Engineer: The target is the UPF0102 protein HPTL_0758 from Hydrogenophilus: MPLSDSRTSATRLSSDSRTTGAHFENRAAQWCYDRGWTVIARNVRCRRGEIDIIALDGATLVFIEVRHRRSARYGSAVESVTPTKQQRLTAAIRYWLNGREGRQHAHRAMRCDLLAFTGTLETPEWIPNAFAPSPW

The starting minibinder is: MSREELLEELEEVLRDIEEVKDKQFPIDPWAVMFRYDRAMRALELIAEIDKDSPEELRELRRIAREAKKYGLSRFIRWLDKVIEKIRKILRRR

Co-folded model of the target and the binder:
Amino acid sequence: MPLSDSRTSATRLSSDSRTTGAHFENRAAQWCYDRGWTVIARNVRCRRGEIDIIALDGATLVFIEVRHRRSARYGSAVESVTPTKQQRLTAAIRYWLNGREGRQHAHRAMRCDLLAFTGTLETPEWIPNAFAPSPW
Amino acid sequence: MSREELLEELEEVLRDIEEVKDKQFPIDPWAVMFRYDRAMRALELIAEIDKDSPEELRELRRIAREAKKYGLSRFIRWLDKVIEKIRKILRRR
Repeated sequence: MPLSDSRTSATRLSSDSRTTGAHFENRAAQWCYDRGWTVIARNVRCRRGEIDIIALDGATLVFIEVRHRRSARYGSAVESVTPTKQQRLTAAIRYWLNGREGRQHAHRAMRCDLLAFTGTLETPEWIPNAFAPSPW
Repeated sequence: MSREELLEELEEVLRDIEEVKDKQFPIDPWAVMFRYDRAMRALELIAEIDKDSPEELRELRRIAREAKKYGLSRFIRWLDKVIEKIRKILRRR
């Protein structure tokens, strides 16, 4: 285990995988920065769902779901975005877009991407346009 | 909300719908989703502003539910009807 996973002051797992998810969300935000994207919102939540990162890739508004799996043998990253997860992502995206900040960006082209981290690898698999809603 | 506030929001909704339509309609499913949400808000505002035409409003809401069932071309026609109703109300102020 890397030193960042040591049990005492740095144990990241109490029983809540959200602590591990926060680590990979931070890695995803850095990945966006390294590509020249602008992160404009993080951890957008509403009653029915959440989305991890909202960013600008130039003129395009990008909604980003961050996933982590321990190894590639647990299936593809795209398969982990289930219909239920897609509904939760869509709910959060609708919530944000209809708010004051989101409406200022609603003129942009939009897409939803997946950043999938496997094991301890620093570079995620990037799957652009991993998910789109049905028109309603 | 006062009538003036309702009309101001209705103007804002019209701009949101038209701005998205001009840029991304009809091929961007996220833009379709946003325009649907804004149009439904417009129908709420119209219900408060124009109490003399409840039958027309009920029909527009009914068509919205049908459009979800029948796809994009029905959605586009419905949206055009909503836009025209908004413009009619705004011309009368």

Analyst: Every structure and every effect on binding discussed here is computed rather than measured.

Engineer: Is predicted binding lost with the binder mutations D16N and R35K?

Analyst: No, it's gained, and both carry forward. In helix 1, D16 gives up a salt bridge to target R103, while position 35 has no stable contact before or after. The gain may be indirect: binder R38 now hydrogen-bonds to target N98, and binder W30 shifts, taking over from binder D28 in bonding to the target's M110 backbone.

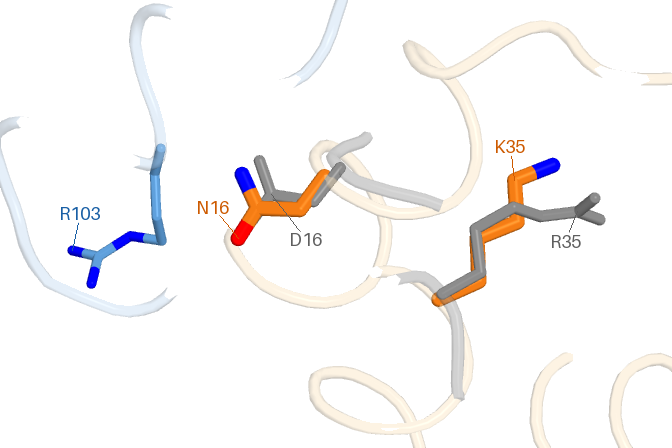
D16N and R35K are shown with target R103, with old side chains gray, new ones orange and target residues blue. In every panel, a dashed line is a polar contact in that particular model; only those that persist from model to model count as bonds in the text.

Engineer: Is the variant with M33L and K68G predicted to improve on the best design so far?

Analyst: No, it's a large step backward. Binder L33 keeps methionine's contacts with target R94 and P133 and adds P135. But binder K68, in helix 3, lay against target W136, which glycine hardly reaches. Losing lysine's long chain beside that ring may be the cost, though the mutations aren't separated.

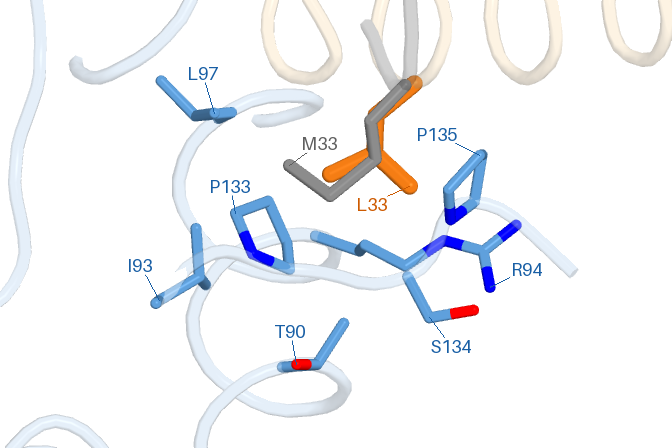
M33L is shown with target R94, P133, P135 and nearby residues.

Engineer: Would Y36Q make the binder better?

Analyst: Probably not; predicted binding looks about unchanged, so Y36 stays. This helix 2 tyrosine only grazes target R94, and glutamine only grazes target P135, so there seems little to gain or lose in the swap.

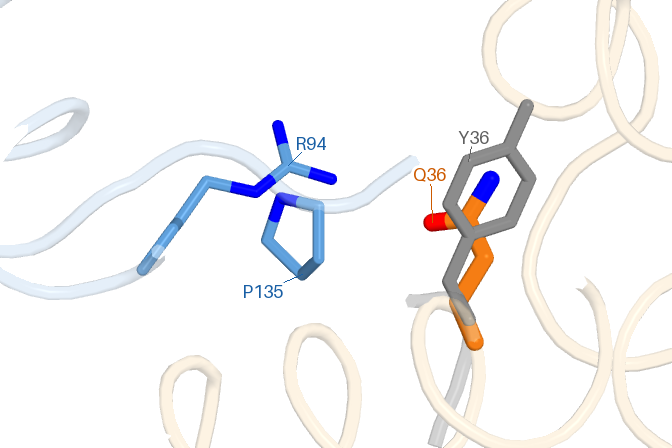
Y36Q is shown with target R94 and P135.

Engineer: True or false: the variant with K68G and F75L would outperform the best design so far.

Analyst: False, it's predicted to underperform. Binder L75 still rests on target W136, as phenylalanine did, but G68 loses that contact. Both variants with K68G fall behind, which suggests that the lysine side chain is useful.

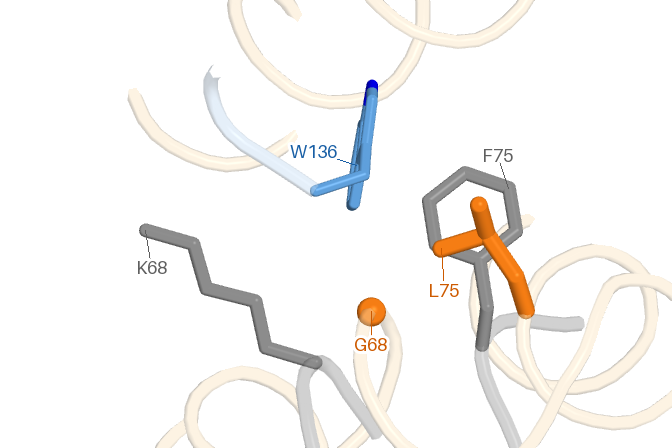
K68G and F75L are shown with target W136.

Engineer: How do E19D, M33L and R91G change affinity for the target?

Analyst: They're predicted to raise it, and all three carry forward. Binder L33 adds target W136 to its contacts with R94 and P133, and binder D28 takes back the bond to the target's M110 backbone. Binder position 19 still only brushes target H107, and binder position 91 has no lasting contact. Leucine's hydrophobic fit is a plausible cause, though not an isolated one, and its presence here casts more suspicion on K68G in their earlier pairing.

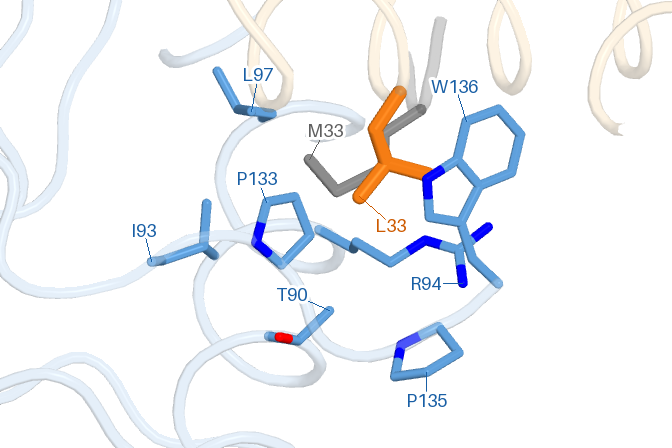
M33L is shown with target residues including R94, P133 and W136.

Engineer: If a variant with P26L, F34L and K68N were built, would it beat the best design so far?

Analyst: Probably not; it's predicted to fall far short, with no reliable placement on the target. Binder P26 sat against target R108 and A109, binder F34 against target L97, R103, A106 and M110, and binder K68 against target W136. Disturbing three patches together may remove too much support.

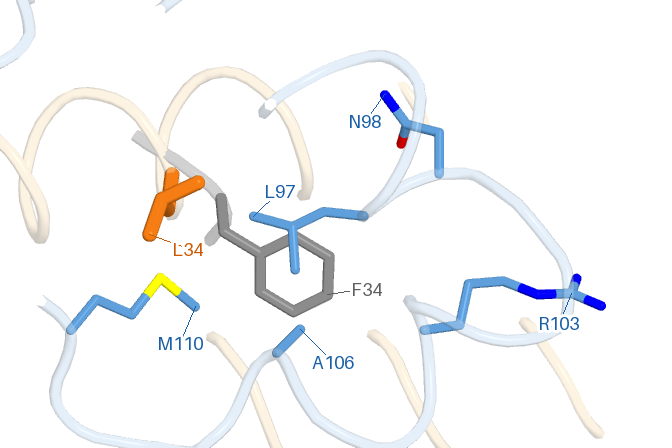
F34L is shown with target L97, N98, R103, A106 and M110.

Engineer: Is binding lost with E12D, A31G and D37P?

Analyst: Yes, predicted binding declines sharply, and the binder's position becomes uncertain. Binder E12 formed a salt bridge with target R103, and binder D37 formed one with target R94 while hydrogen-bonding to N98. Proline can do neither job. Both it and the glycine replacing the lightly engaged A31 could also destabilize helix 2.

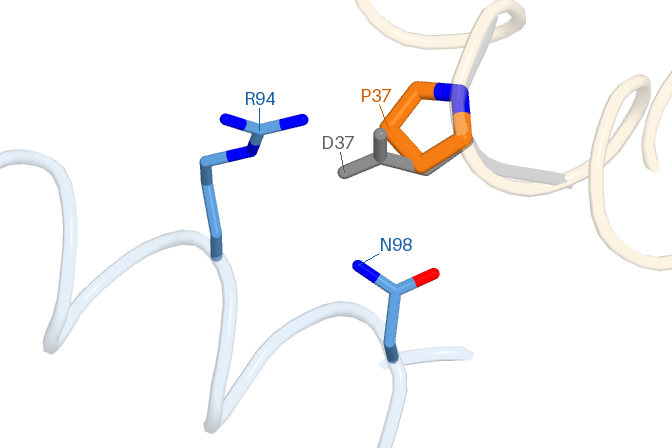
D37P is shown with target R94 and N98, with the variant laid onto the earlier design's pose.

Engineer: Are P29F, V32L and D37N predicted to be an improvement?

Analyst: No, they're a big step backward, and no dependable bound arrangement emerges. Binder P29 nestled against target P133, and binder V32 against target W136, where larger side chains may not fit. D37N also removes the charge that paired with target R94. Any of these could be responsible.

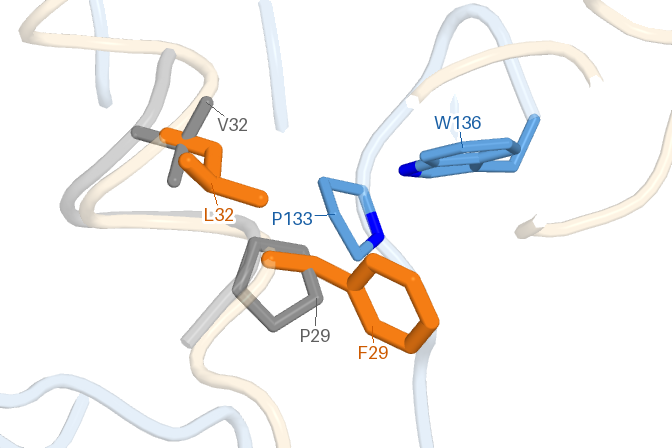
P29F and V32L are shown with target P133 and W136.

Engineer: Would W30F, F34W and R38F make the binder better?

Analyst: Probably not; it looks far worse in the prediction, with no trustworthy docking position. Binder W30 touched target T90, I93, M110, R111, C112, A132 and P133, and hydrogen-bonded to the F131 backbone. Phenylalanine is smaller and lacks that donor. Tryptophan might crowd binder F34's site beside target L97, while R38F replaces a side chain resting on target R103. Aromatic rings may not be interchangeable here.

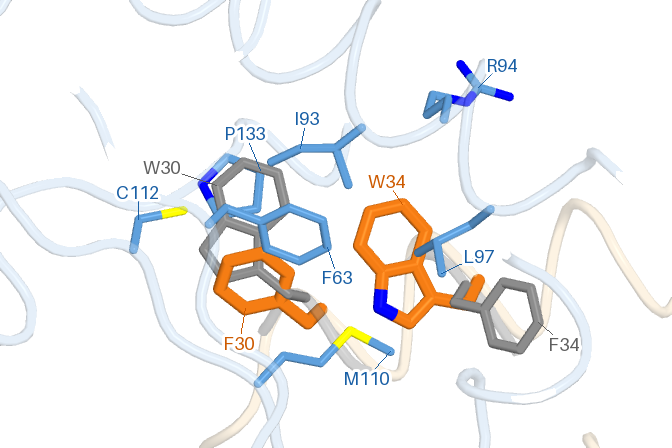
W30F and F34W are shown with target residues including I93, L97, M110 and P133.

Engineer: True or false: the D28T variant would bind better than the best design so far.

Analyst: False, it's expected to bind less well. D28, in the binder loop before helix 2, touches target M110 and hydrogen-bonds to its backbone. Threonine keeps neither interaction, and new contacts with target P135 elsewhere don't compensate. Aspartate's carboxylate probably reaches the backbone better than threonine's shorter, branched side chain.

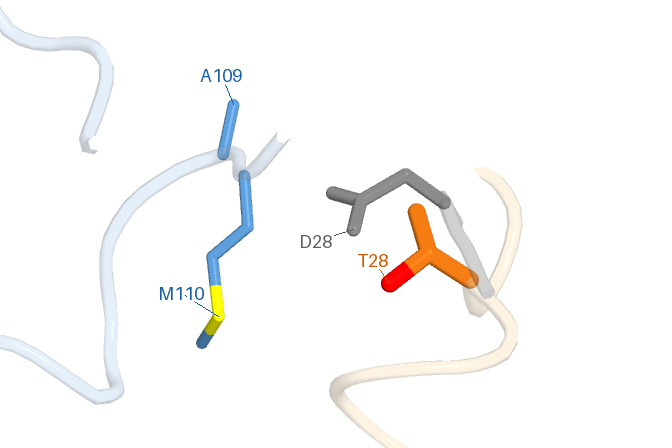
D28T is shown with target A109 and M110.

Engineer: How do N16L, W30Q and A31W change affinity?

Analyst: They're predicted to lower it greatly, leaving the binding geometry unresolved. Glutamine is unlikely to replace the broad packing of binder W30, and tryptophan may be too bulky where binder A31 skimmed target R108 and M110. Binder N16 touched target A106, but its share of the loss is unknown.

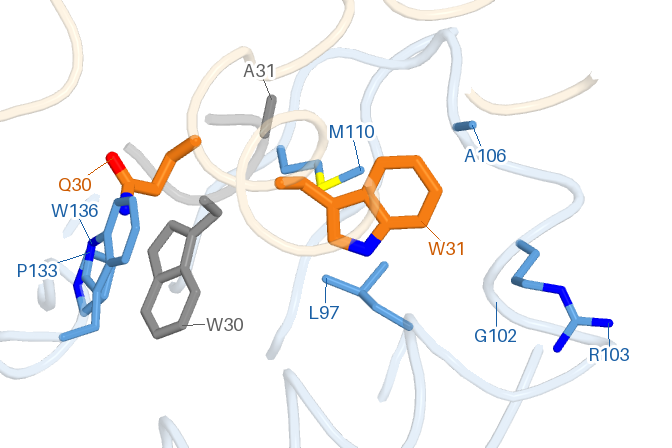
W30Q and A31W are laid onto the earlier design's pose, with target residues including L97, M110 and P133.

Engineer: Assuming the A31S variant were built, would it beat the best design so far?

Analyst: Most likely, yes; predicted binding improves, and A31S carries forward. Alanine made only glancing contact with target R108 and M110, whereas serine hydrogen-bonds to the R108 backbone. With just one mutation, the likely explanation is simple: a hydroxyl reaches a nearby backbone partner while adding very little bulk.

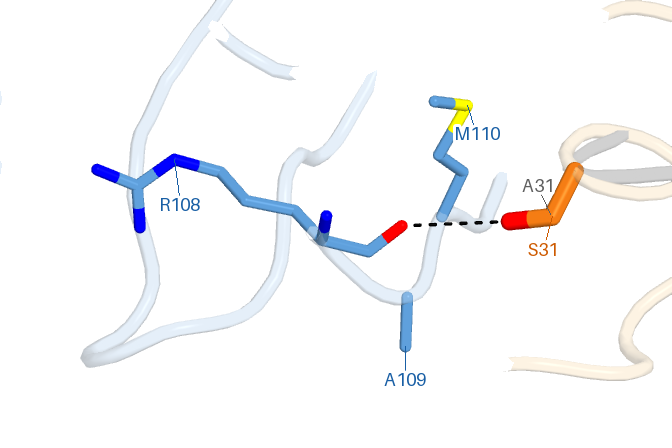
A31S is shown with target R108, A109 and M110.

Engineer: Is binding lost with E12Y, N16W and L33I?

Analyst: Yes, modelled binding declines steeply. Binder Y12 loses the salt bridge to target R103, binder W16 scarcely meets target A106, and binder I33 keeps target P133 and W136 but loses R94. The binder's S31 hydrogen bond disappears too. The larger rings on helix 1 apparently don't replace the contacts of the polar side chains.

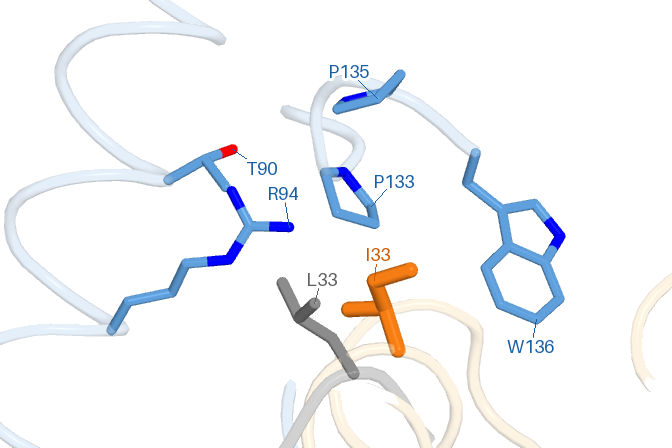
L33I is shown with target T90, R94, P133, P135 and W136.

Engineer: Is the variant with D28E, P29I and F34E predicted to be an improvement?

Analyst: No, it's a major step backward, and the binder can't be placed with confidence. F34E puts a charge where a ring covered target L97 and A106, which is probably costly even with target R103 nearby. D28E lengthens the side chain bonded to target M110, and P29I removes the proline against target P133, so the blame may be shared.

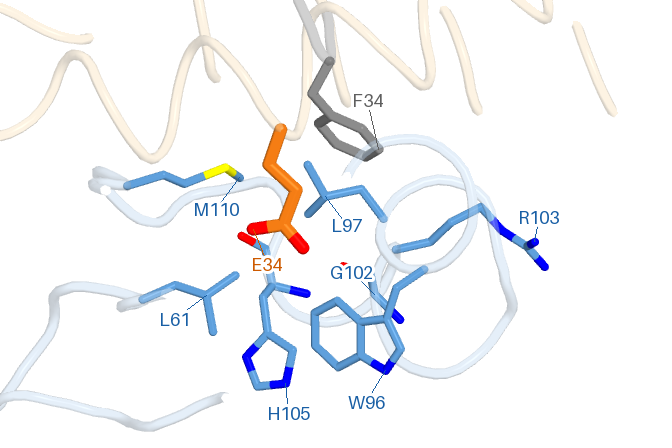
F34E is laid onto the earlier design's pose, with target residues including L97, R103 and M110.

Engineer: Would Y36R, R38I and K68T make the binder better?

Analyst: Probably not; predicted binding looks much worse. Binder Y36 and K68 both lean on target W136 in the best design so far. R36 instead brings positive charge near target R94, and T68 has no persistent contact. Binder I38 removes a like-charge pairing with target R103, but also most of the packing there. Uncovering target W136 may be an important part of the loss.

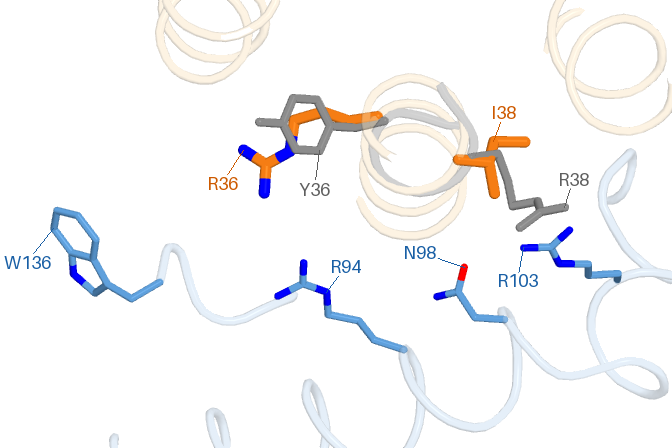
R38I and Y36R are shown with target R94, N98, R103 and W136.

Engineer: True or false: the variant with K35E and Y36W would outperform the best design so far.

Analyst: False, it's predicted to underperform badly, without a well-defined complex. Binder K35 had come to hydrogen-bond with the target's A106 backbone, and glutamate can't donate such a bond. Tryptophan might also fit poorly where binder Y36 met target W136. The two effects can't be told apart.

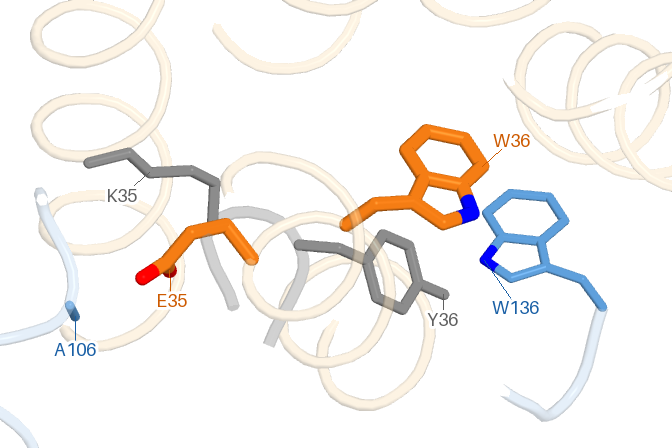
Y36W and K35E are shown with target A106 and W136.

Engineer: How do N16L, L33A and K68G change affinity?

Analyst: They're predicted to lower it. Binder A33 keeps target P133 but loses R94 and W136, and binder G68 gives up the backbone hydrogen bond and most of the contact with target W136. Binder L16 trades target A106 for R103. Although binder F75 gains contact with target W136, trimming two side chains there probably costs more.

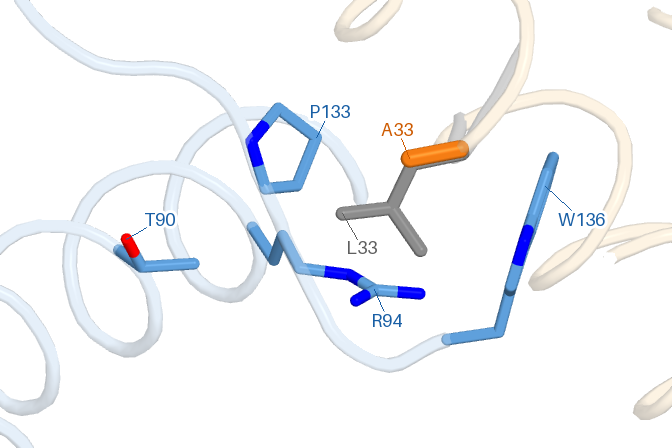
L33A is shown with target T90, R94, P133 and W136.

Engineer: If D28T were built into the binder now carrying S31, would it beat the best design so far?

Analyst: Probably not; it's predicted to fall far short. Threonine again loses both the packing and the backbone bond at target M110. This time binder P26 also slips off target R108, and binder K68 approaches the like-charged target R94. That suggests D28 helps position the wider interface.

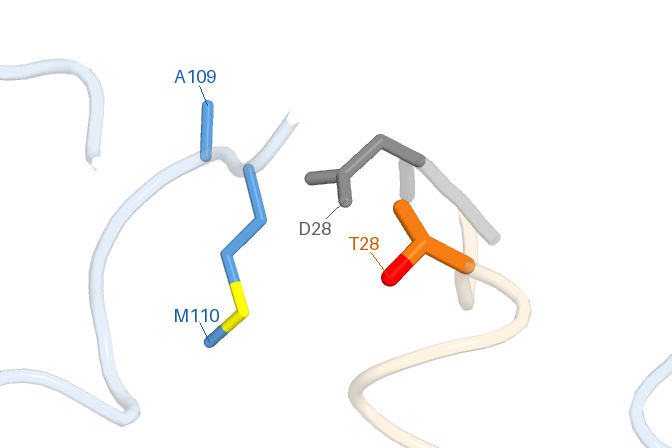
D28T is shown beside target A109 and M110.

Engineer: Is binding lost with Y36E and D37L?

Analyst: Yes, computed binding declines heavily, and no convincing binding mode remains. Y36E removes a ring from target W136, while D37L removes the partner of target R94 and N98. A negative charge one position earlier doesn't appear to rescue the combination.

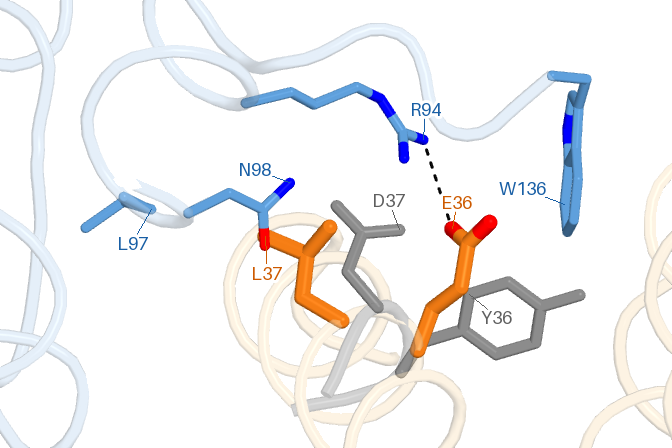
D37L and Y36E are shown with target R94, L97, N98 and W136.

Engineer: Which design is best overall?

Analyst: The one carrying D16N, E19D, A31S, M33L, R35K and R91G. It's predicted to bind far better than the starting design, with a confidently modelled interface.

Its sequence is: MSREELLEELEEVLRNIEDVKDKQFPIDPWSVLFKYDRAMRALELIAEIDKDSPEELRELRRIAREAKKYGLSRFIRWLDKVIEKIRKILGRR

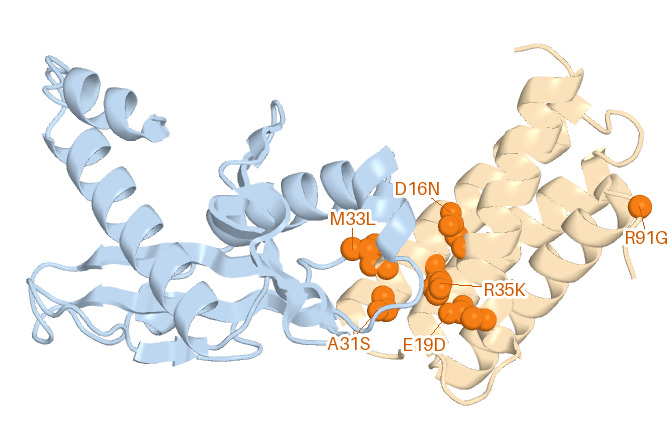
The whole final complex is shown with the target pale blue, the binder pale orange and side chains that differ from the start as orange spheres.

Engineer: What does this target want from a binder?

Analyst: The predictions favor an interface built on binder helix 2 and the loop before it. At its center, binder W30 lies among target I93, M110, C112 and P133, and binder F34 covers target L97 and A106. Around target P133 and W136, they favor the binder's compact P29 and V32, the hydrophobic L33, the ring of Y36 and the long chain of K68.

They also favor short polar side chains that reach the target's backbone: aspartate at binder 28 for target M110, and serine at binder 31 for target R108. Single mutations support those two choices, while most others rest on contacts and combined changes. Binder K35 adds a backbone bond to target A106, and the binder's acidic E12 and D37 pair with target R103 and R94, respectively.

The predictions argue against shrinking the side chains around target W136, swapping out the central aromatics, removing those acids, or putting proline in the middle of helix 2. Added bulk at the interface generally accompanies weaker predicted binding, whereas one well-placed hydroxyl improves it.